# Designing a minibinder against the ribonuclease P protein

Target, the ribonuclease P protein component from an Oscillospiraceae bacterium: MKNTVSIKENREFSYLYRRGKFISSDCLIIYFRANRFNKNRLGITVSKKVGKAVIRNRVRRRIKESYREVESMLPLSYDFVIVARSSASLADYKKILSALKYLFKKAGLLSYEKNTDRDN

Starting binder, 94 residues: SRRRQIERLANVTFQFKKYVRDNVENLNPEKARRVLSSIVSEMLESEDGEEIRDELEDFKETMKDKINEVESGEMSGKEFFIFVDHFYDLVADQ

This is the structural model for those sequences.
């Protein structure tokens, strides 16, 4: 990731859960809040309801890859925590990516894609 | 012990989650605040409730902020239930 560092401390996750904005879809939740840094910070949580460790690690990797794909469309100076809901265990990569884009768009944080074939 | 503290907080969070789940279609903000306060106060009055006072107050303030969002229309009752359910998972998974 170019513009994002990991959230490491439990208290920073807790702060976002308490003070952050909350938006949900069927398979994902996002907590977010502006920060004072020149970088984004990202935490990923996969609920035990999603499944056993192999399933949770797969879901975690899909969320992380989906975030990498959209990172360039996001503003800087935001903290994000992305939470997998139980239905994420049944979601393929396309579903996870689509859900994450929806959440960022609903949050007003995603730049709209323009027609990219116009003269560039 | 830390395990007992986690179990107490999880119990409080679960009781409130159950209330929200049972009332998700017609959540009343004022009643939700009263139920929240009652659940927290009951735990604080228990023999060892004071050991987790800070966690209980943090839980109460967090839920009150979200109930305010429900009251203003910024959050639906269904969204609030999803929030509370996730908060319970966080506590229970410690």
């Amino acid at each position: 990731m170019k513009n994002t560092v990991s959230i490491k401390e439990n208290r920073e996750f807790s702060y976002l859960y308490r003070r952050g904005k909350f938006i949900s879809s069927d398979c994902l939740i996002i907590y977010f809040r502006a920060n004072r840094f020149n970088k984004n910070r990202l935490g990923i949580t996969v609920s035990k309801k999603v499944g056993k460790a192999v399933i949770r690690n797969r879901v975690r990797r899909r969320i992380k890859e989906s975030y990498r794909e959209v990172e360039s469309m996001l503003p800087l100076s935001y903290d994000f925590v992305i939470v997998a809901r139980s239905s994420a265990s049944l979601a393929d990569y396309k579903k996870i990516l689509s859900a994450l884009k929806y959440l960022f768009k609903k949050a007003g944080l995603l730049s709209y894609e323009k027609n990219t074939d116009r003269d560039n | 012990s830390r395990r007992r503290q986690i179990e107490r907080l999880a119990n409080v969070t679960f009781q409130f989650k159950k209330y929200v789940r049972d009332n998700v279609e017609n959540l009343n903000p004022e009643k939700a605040r009263r139920v929240l306060s009652s659940i927290v106060s009951e735990m604080l009055e228990s023999e060892d409730g004071e050991e987790i006072r800070d966690e209980l107050e943090d839980f109460k303030e967090t839920m009150k902020d979200k109930i305010n969002e429900v009251e203003s229309g910024e959050m639906s009752g269904k969204e609030f239930f999803i929030f509370v359910d996730h908060f319970y998972d966080l506590v229970a998974d410690q």

The site is a patch of β-sheet, formed by the target's Phe22, Ser24, Ile29, Tyr31 and Val83, with Tyr17 on an adjacent helix. Positive charges surround it, including Arg18, Arg19, Lys48, Lys49 and Arg85. The binder lays helix 4 across the sheet, while its helix 3 runs past the target's Arg18 to Gly20.

All structures and binding outcomes here come from computation, not measurement. Each mutant is made from, and compared with, the current lead, which is initially the starting binder.

## Helix 4 and the sheet

The first mutant changes the binder's Ile82 to Tyr and Phe83 to Ser, and comes out far behind in the prediction. Ile82 normally rests against the target's Phe22, Ser24, Ile29 and Arg85, and Phe83 against Phe22 and Tyr31. The mutant has no reliable bound structure. Crowding at 82 or lost hydrophobic surface at 83 could be responsible.

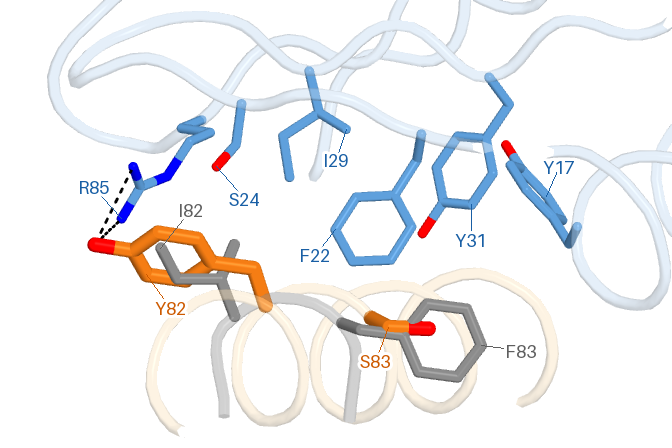
Ile82 to Tyr and Phe83 to Ser near the target's Phe22, Ile29 and Tyr31, with old side chains gray, new ones orange and target residues blue. Each close-up shows one of several predicted models, with close polar atoms joined by dashes; the text goes by what most predictions agree on, which may be fewer bonds.

With the binder's Glu79 changed to Arg and Asp89 to Pro, predicted binding is much weaker, and the docking is again uncertain. The original acids form salt bridges with the target's Lys106 and Lys49, respectively. Arginine reverses one charge, while proline removes the other and may distort the helix.

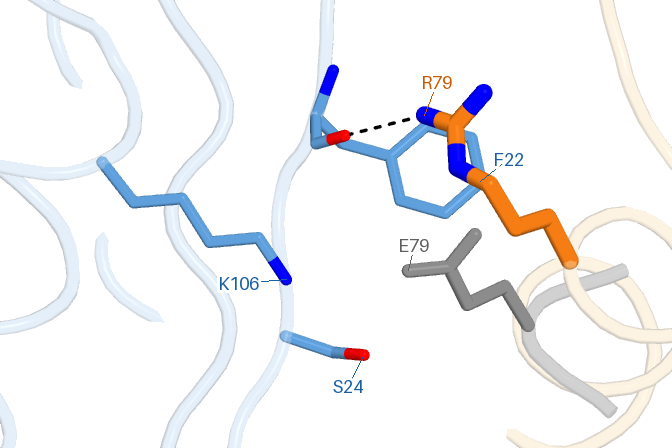
Glu79 to Arg near the target's Phe22, Ser24 and Lys106.

Changing the binder's Glu79 to Leu and His86 to Met is predicted to be strongly deleterious. Leu79 trades the Lys106 salt bridge for contact with the target's Phe22. Met86 keeps histidine's packing against the target's Tyr17, Ile29, Tyr31 and Val83, but loses its hydrogen bond to Tyr31. Nonpolar contact apparently cannot replace these polar interactions.

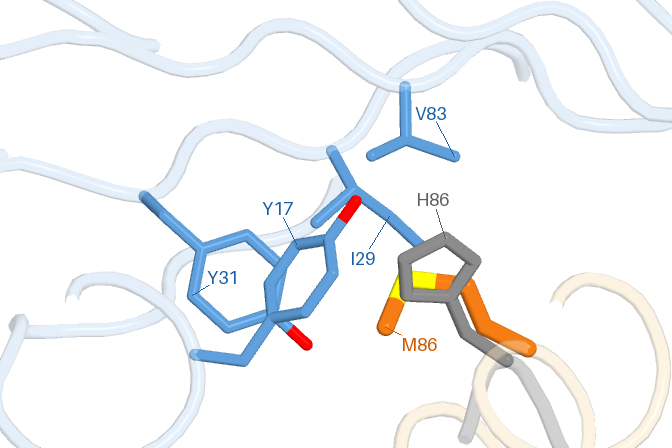
His86 to Met among the target's Tyr17, Ile29, Tyr31 and Val83.

The binder's Ile82 to Trp, made alone, comes out far behind in the prediction. Tryptophan still touches the target's Ser24 and Arg85 but leaves Phe22 and Ile29. Its broad ring is probably too bulky to settle where isoleucine fits.

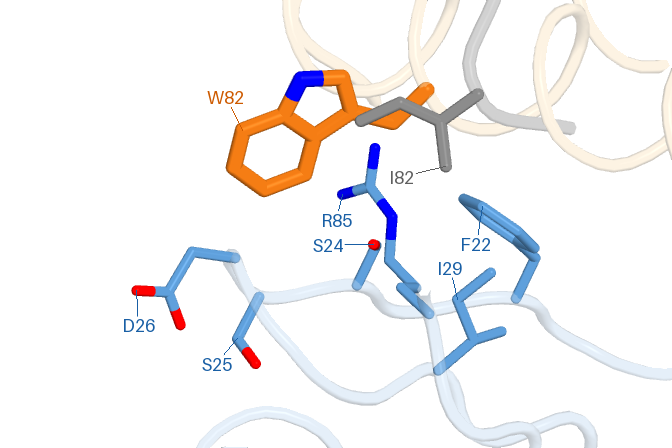
Ile82 to Trp near the target's Phe22, Ser24, Ile29 and Arg85.

Predicted binding is weaker when the binder's Asp58 becomes Ser and His86 becomes Ala, though the drop is smaller than the earlier ones. Ser58 loses the salt bridge to the target's Arg18, and Ala86 only grazes Ile29 and Tyr31, without a hydrogen bond. Either shortened side chain could account for the decline.

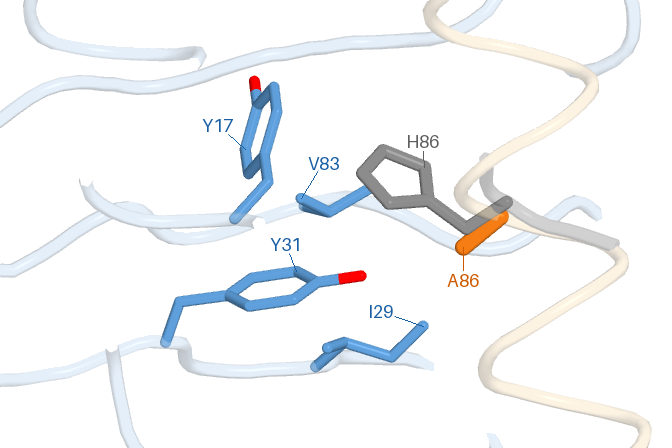
His86 to Ala opposite the target's Tyr17, Ile29, Tyr31 and Val83.

## The Gly20 loop and the neighboring sheet

The binder's Lys66 to Arg is predicted to be beneficial. Lysine hydrogen-bonds to the backbone of the target's Gly20. Arginine reaches the backbones of Tyr17 and Arg18 as well, and lies against Phe22. Carbonyl oxygens are exposed where a helix ends, and the guanidinium group can donate hydrogen bonds to several at once. That probably outweighs the accompanying loss of the binder's Asp58 packing and Glu79 salt bridge. This mutant becomes the current lead.

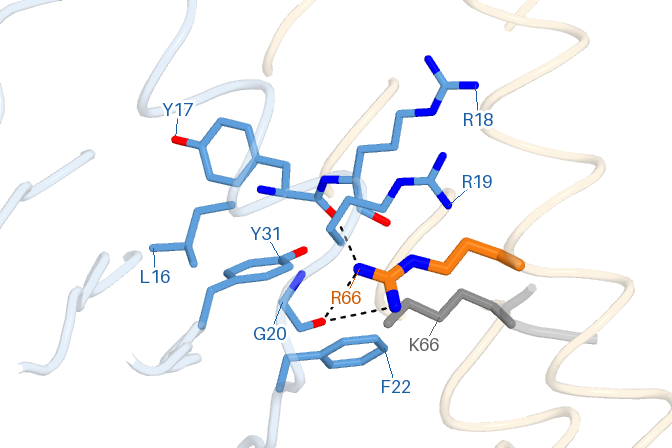
Lys66 to Arg beside the target's Tyr17, Arg18, Gly20 and Phe22.

Changing the binder's Arg66 to Leu makes predicted binding much weaker, leaving no dependable pose. Leucine's side chain cannot donate hydrogen bonds, which suggests that the links to the target's backbone help position the binder.

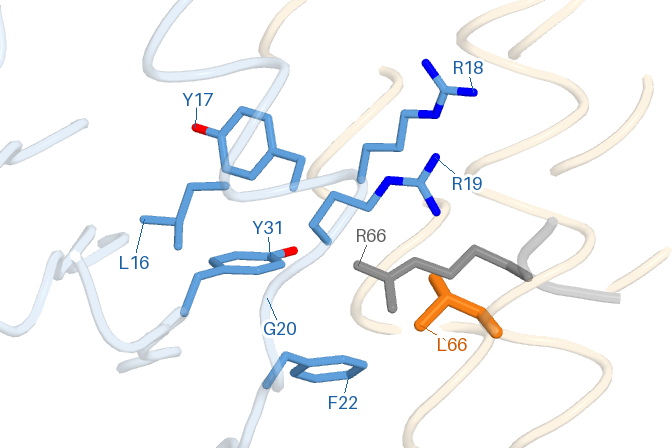
Arg66 to Leu beside the target's Tyr17, Arg18 and Gly20.

The binder's His86 to Leu is predicted to be strongly deleterious. Leucine still packs against the target's Ile29, Tyr31 and Val83, but loses the Tyr17 contact and the Tyr31 hydrogen bond. The binder's Arg66 and Ile82 also slip off Phe22 and Ile29, respectively. Since alanine cost less, even with a second mutation, an ill-fitting nonpolar group may be worse here than a gap.

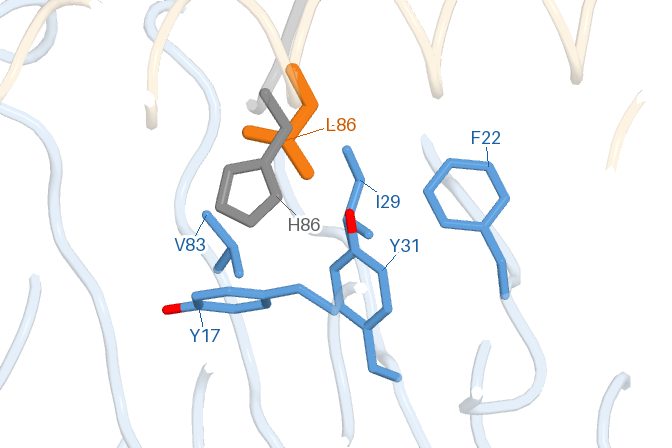
His86 to Leu among the target's Tyr17, Ile29, Tyr31 and Val83.

A mutant with the binder's Arg66 and Phe83 both changed to Val comes out far behind in the prediction and cannot be placed with confidence. Valine offers neither arginine's hydrogen bonds nor phenylalanine's broad surface against the target's Phe22 and Tyr31. It also favors helices less than either.

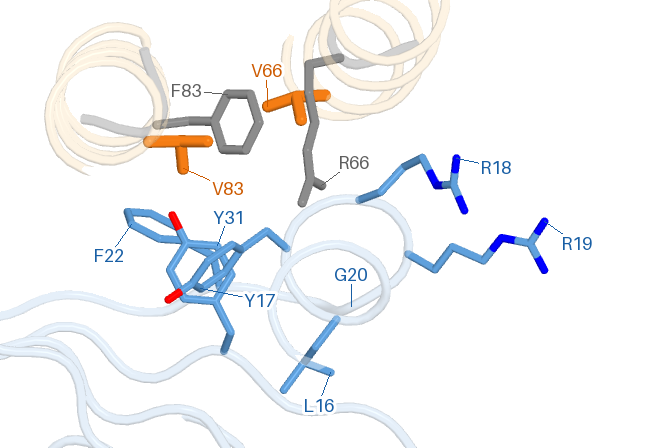
Arg66 to Val and Phe83 to Val near the target's Gly20, Phe22 and Tyr31.

## The end of helix 4

Predicted binding is stronger with the binder's Arg21 changed to Glu and Leu90 to Phe. Leu90 packs against the target's Tyr17, whereas Phe90 extends to Asn10 and Ser14 too, and the binder's Phe87 now meets Tyr17. Elsewhere, the binder's Asp58 loses its salt bridge, Arg66 leaves the target's Phe22, and Ile82 leaves Ser24.

The added packing is a plausible cause. Position 21 makes no lasting contact with either side chain, but its charge reversal could also suit this positive target. Both mutations enter the current lead.

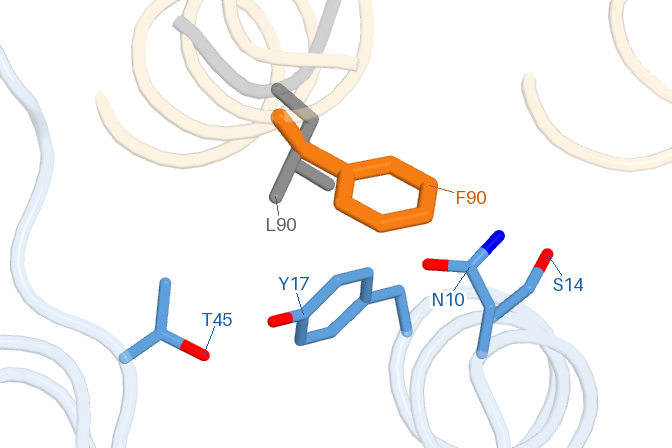
Leu90 to Phe near the target's Asn10, Ser14 and Tyr17.

Changing the binder's Asp93 to Leu and Gln94 to Tyr is predicted to be highly deleterious. In the current lead, Asp93 hydrogen-bonds to the target's Ser47 and the Lys48 backbone, and Gln94 to Asn10. The replacements lose these bonds and only brush the surface, while the binder's Phe87 and Phe90 lose some packing. This rim appears to need polar partners.

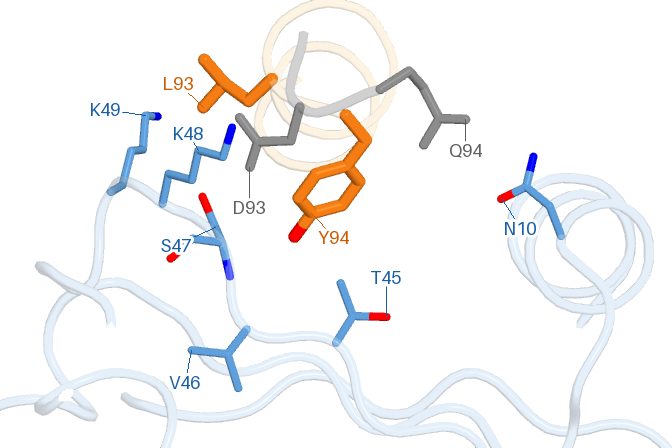
Asp93 to Leu and Gln94 to Tyr near the target's Asn10, Ser47 and Lys48.

## Around the target's Tyr17 and Tyr31

With the binder's Arg66 changed to Phe, predicted binding is much weaker and no trustworthy complex emerges. A phenyl ring is flat like guanidinium, but cannot reproduce its hydrogen bonds to the backbone of the target's Tyr17 and Gly20.

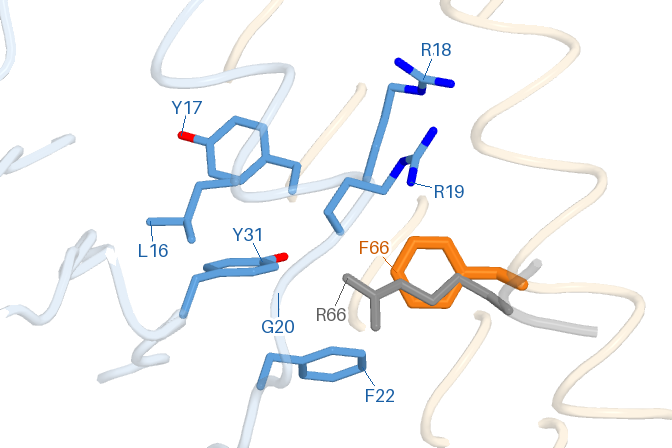
Arg66 to Phe beside the target's Tyr17, Gly20 and Phe22.

Turning the binder's Glu79 and Phe83 both into Gln puts the mutant far behind in the prediction. Position 79 only skims the target's Phe22 before and after. Gln83 still contacts Phe22 and Tyr31, although the binder's Ile82 leaves Phe22. The contacts explain little of so large a drop, but an amide may be a poor partner for these rings, and a negative charge is also gone.

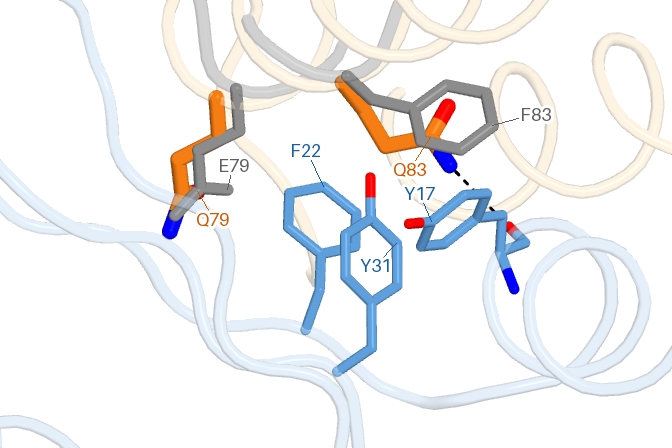
Phe83 to Gln and Glu79 to Gln near the target's Tyr17, Phe22 and Tyr31.

Changing the binder's His86 and Phe87 both to Leu is predicted to be strongly deleterious. Leu86 retains the target's Ile29 and Val83 but loses Tyr17 and Tyr31, and Leu87 no longer reaches Tyr17. Leucine at 86 was already costly alone, so this says little about position 87.

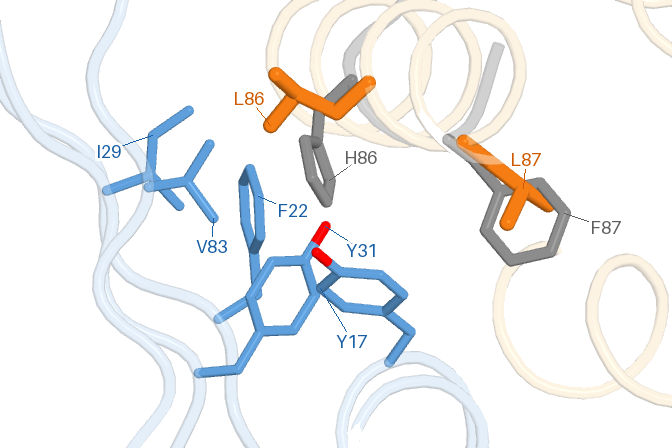
His86 to Leu and Phe87 to Leu near the target's Tyr17, Ile29 and Tyr31.

When the binder's Arg66 becomes Tyr and Phe87 becomes Ser, predicted binding is far weaker, with no credible pose. A lone hydroxyl probably cannot substitute for arginine against the target's backbone, and serine lacks the ring that covered Tyr17.

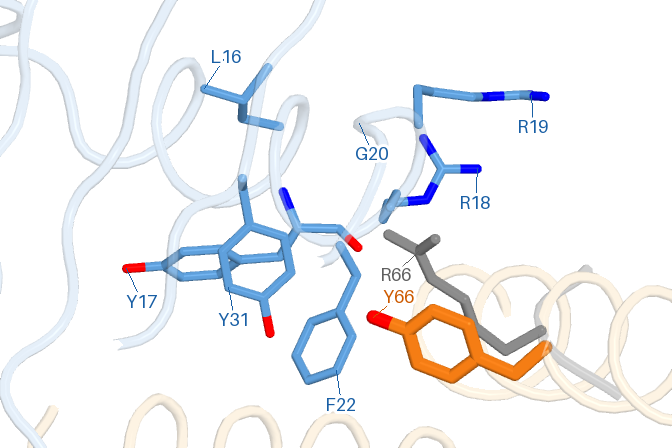
Arg66 to Tyr, laid onto the earlier design's pose, beside the target's Tyr17 and Gly20.

The binder's Asp85 to Asn with His86 to Gly comes out far behind in the prediction, and its placement is uncertain. Asparagine lacks the charge that paired with the target's Lys49. Glycine removes the side chain that bonded to Tyr31 and may also loosen helix 4.

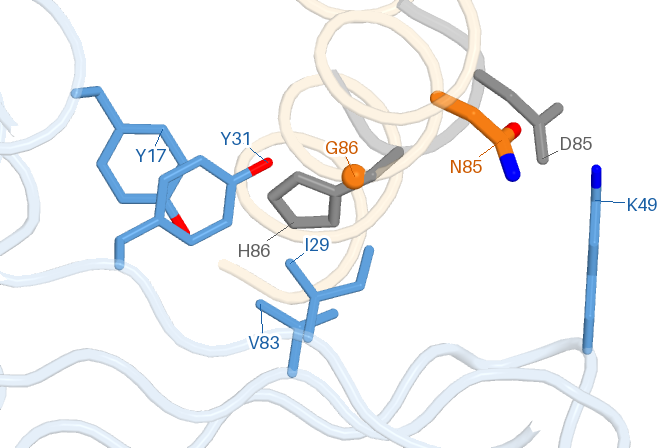
His86 to Gly and Asp85 to Asn near the target's Tyr17, Tyr31 and Lys49.

## The charged rim and adjoining aromatics

Changing the binder's Asn23 to Asp and Asp58 to Glu is predicted to be beneficial. Asp58 has only marginal contact with the target's Arg18 in the current lead, whereas Glu58 packs against it and forms a salt bridge. Meanwhile, the binder's Arg66 regains the target's Phe22 and Ile82 loses it. Glutamate's extra methylene likely supplies the reach, though Asp23, which makes no stable contact, could help through its charge. Both mutations are carried forward.

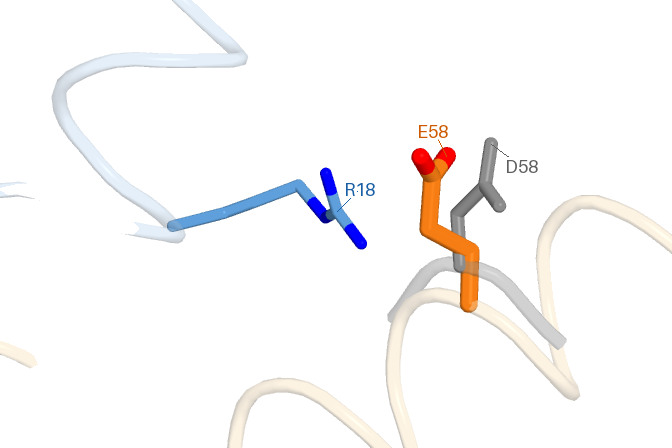
Asp58 to Glu beside the target's Arg18.

The same lengthening at another binder position, Asp93 to Glu, is predicted to be neutral. Glutamate preserves the hydrogen bonds to the target's Ser47 and Lys48 backbone and adds packing on Ser47. Aspartate already reaches these partners, so extra length seems to offer little. The current lead keeps Asp93.

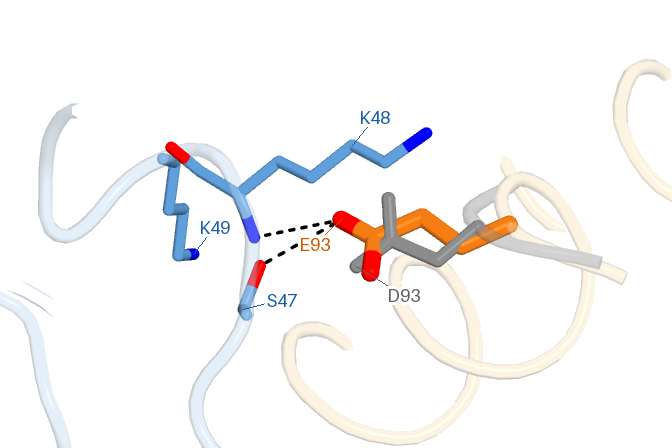
Asp93 to Glu near the target's Ser47, Lys48 and Lys49.

With the binder's Glu58 changed to Trp and Phe83 to Ile, predicted binding is much weaker. Trp58 gives up the salt bridge to the target's Arg18 and rests on Ser14. Ile83 keeps the target's Phe22 but loses Tyr31, and the binder's His86 loses Ile29. A new salt bridge from the binder's Asp65 to Arg18 apparently does not compensate.

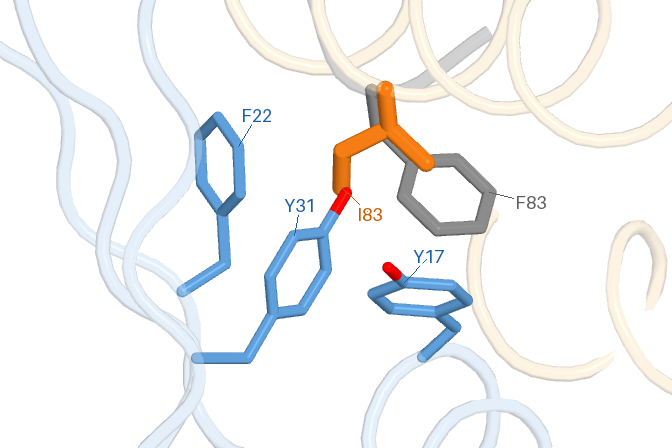
Phe83 to Ile near the target's Tyr17, Phe22 and Tyr31.

## The complete interface

The best design carries Arg21 to Glu, Asn23 to Asp, Asp58 to Glu, Lys66 to Arg and Leu90 to Phe. It comes out far ahead of the starting binder in the prediction, with a confidently modelled interface.

Final binder: SRRRQIERLANVTFQFKKYVEDDVENLNPEKARRVLSSIVSEMLESEDGEEIRDELEEFKETMKDRINEVESGEMSGKEFFIFVDHFYDFVADQ

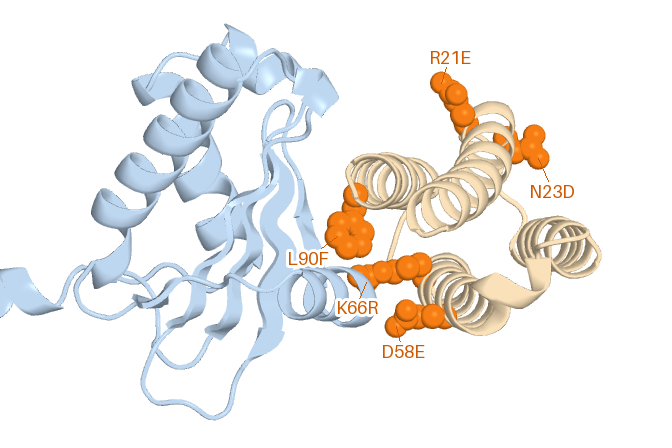
The whole final complex, with the target pale blue, the binder pale orange and side chains that differ from the start as orange spheres.

The predictions favor a closely fitted center on the binder's helix 4. His86 combines packing with a hydrogen bond to the target's Tyr31, and Ile82 fits against Ile29 where tryptophan does not. Aromatic rings appear to suit binder positions 83, 87 and 90, covering the target's Phe22, Tyr31 and Tyr17, although these positions were only changed alongside others.

Around that center, the predictions favor arginine at binder position 66, bonding to the target's backbone at Tyr17 and Gly20. Acids appear to suit the rim: the binder's Glu58 for the target's Arg18, Asp85 and Asp89 for Lys49, and Asp or Glu at 93 for Ser47 and Lys48. The changes to avoid are nonpolar or aromatic replacements for the binder's hydrogen-bonding side chains, large rings at 82, and probably proline or glycine within helix 4.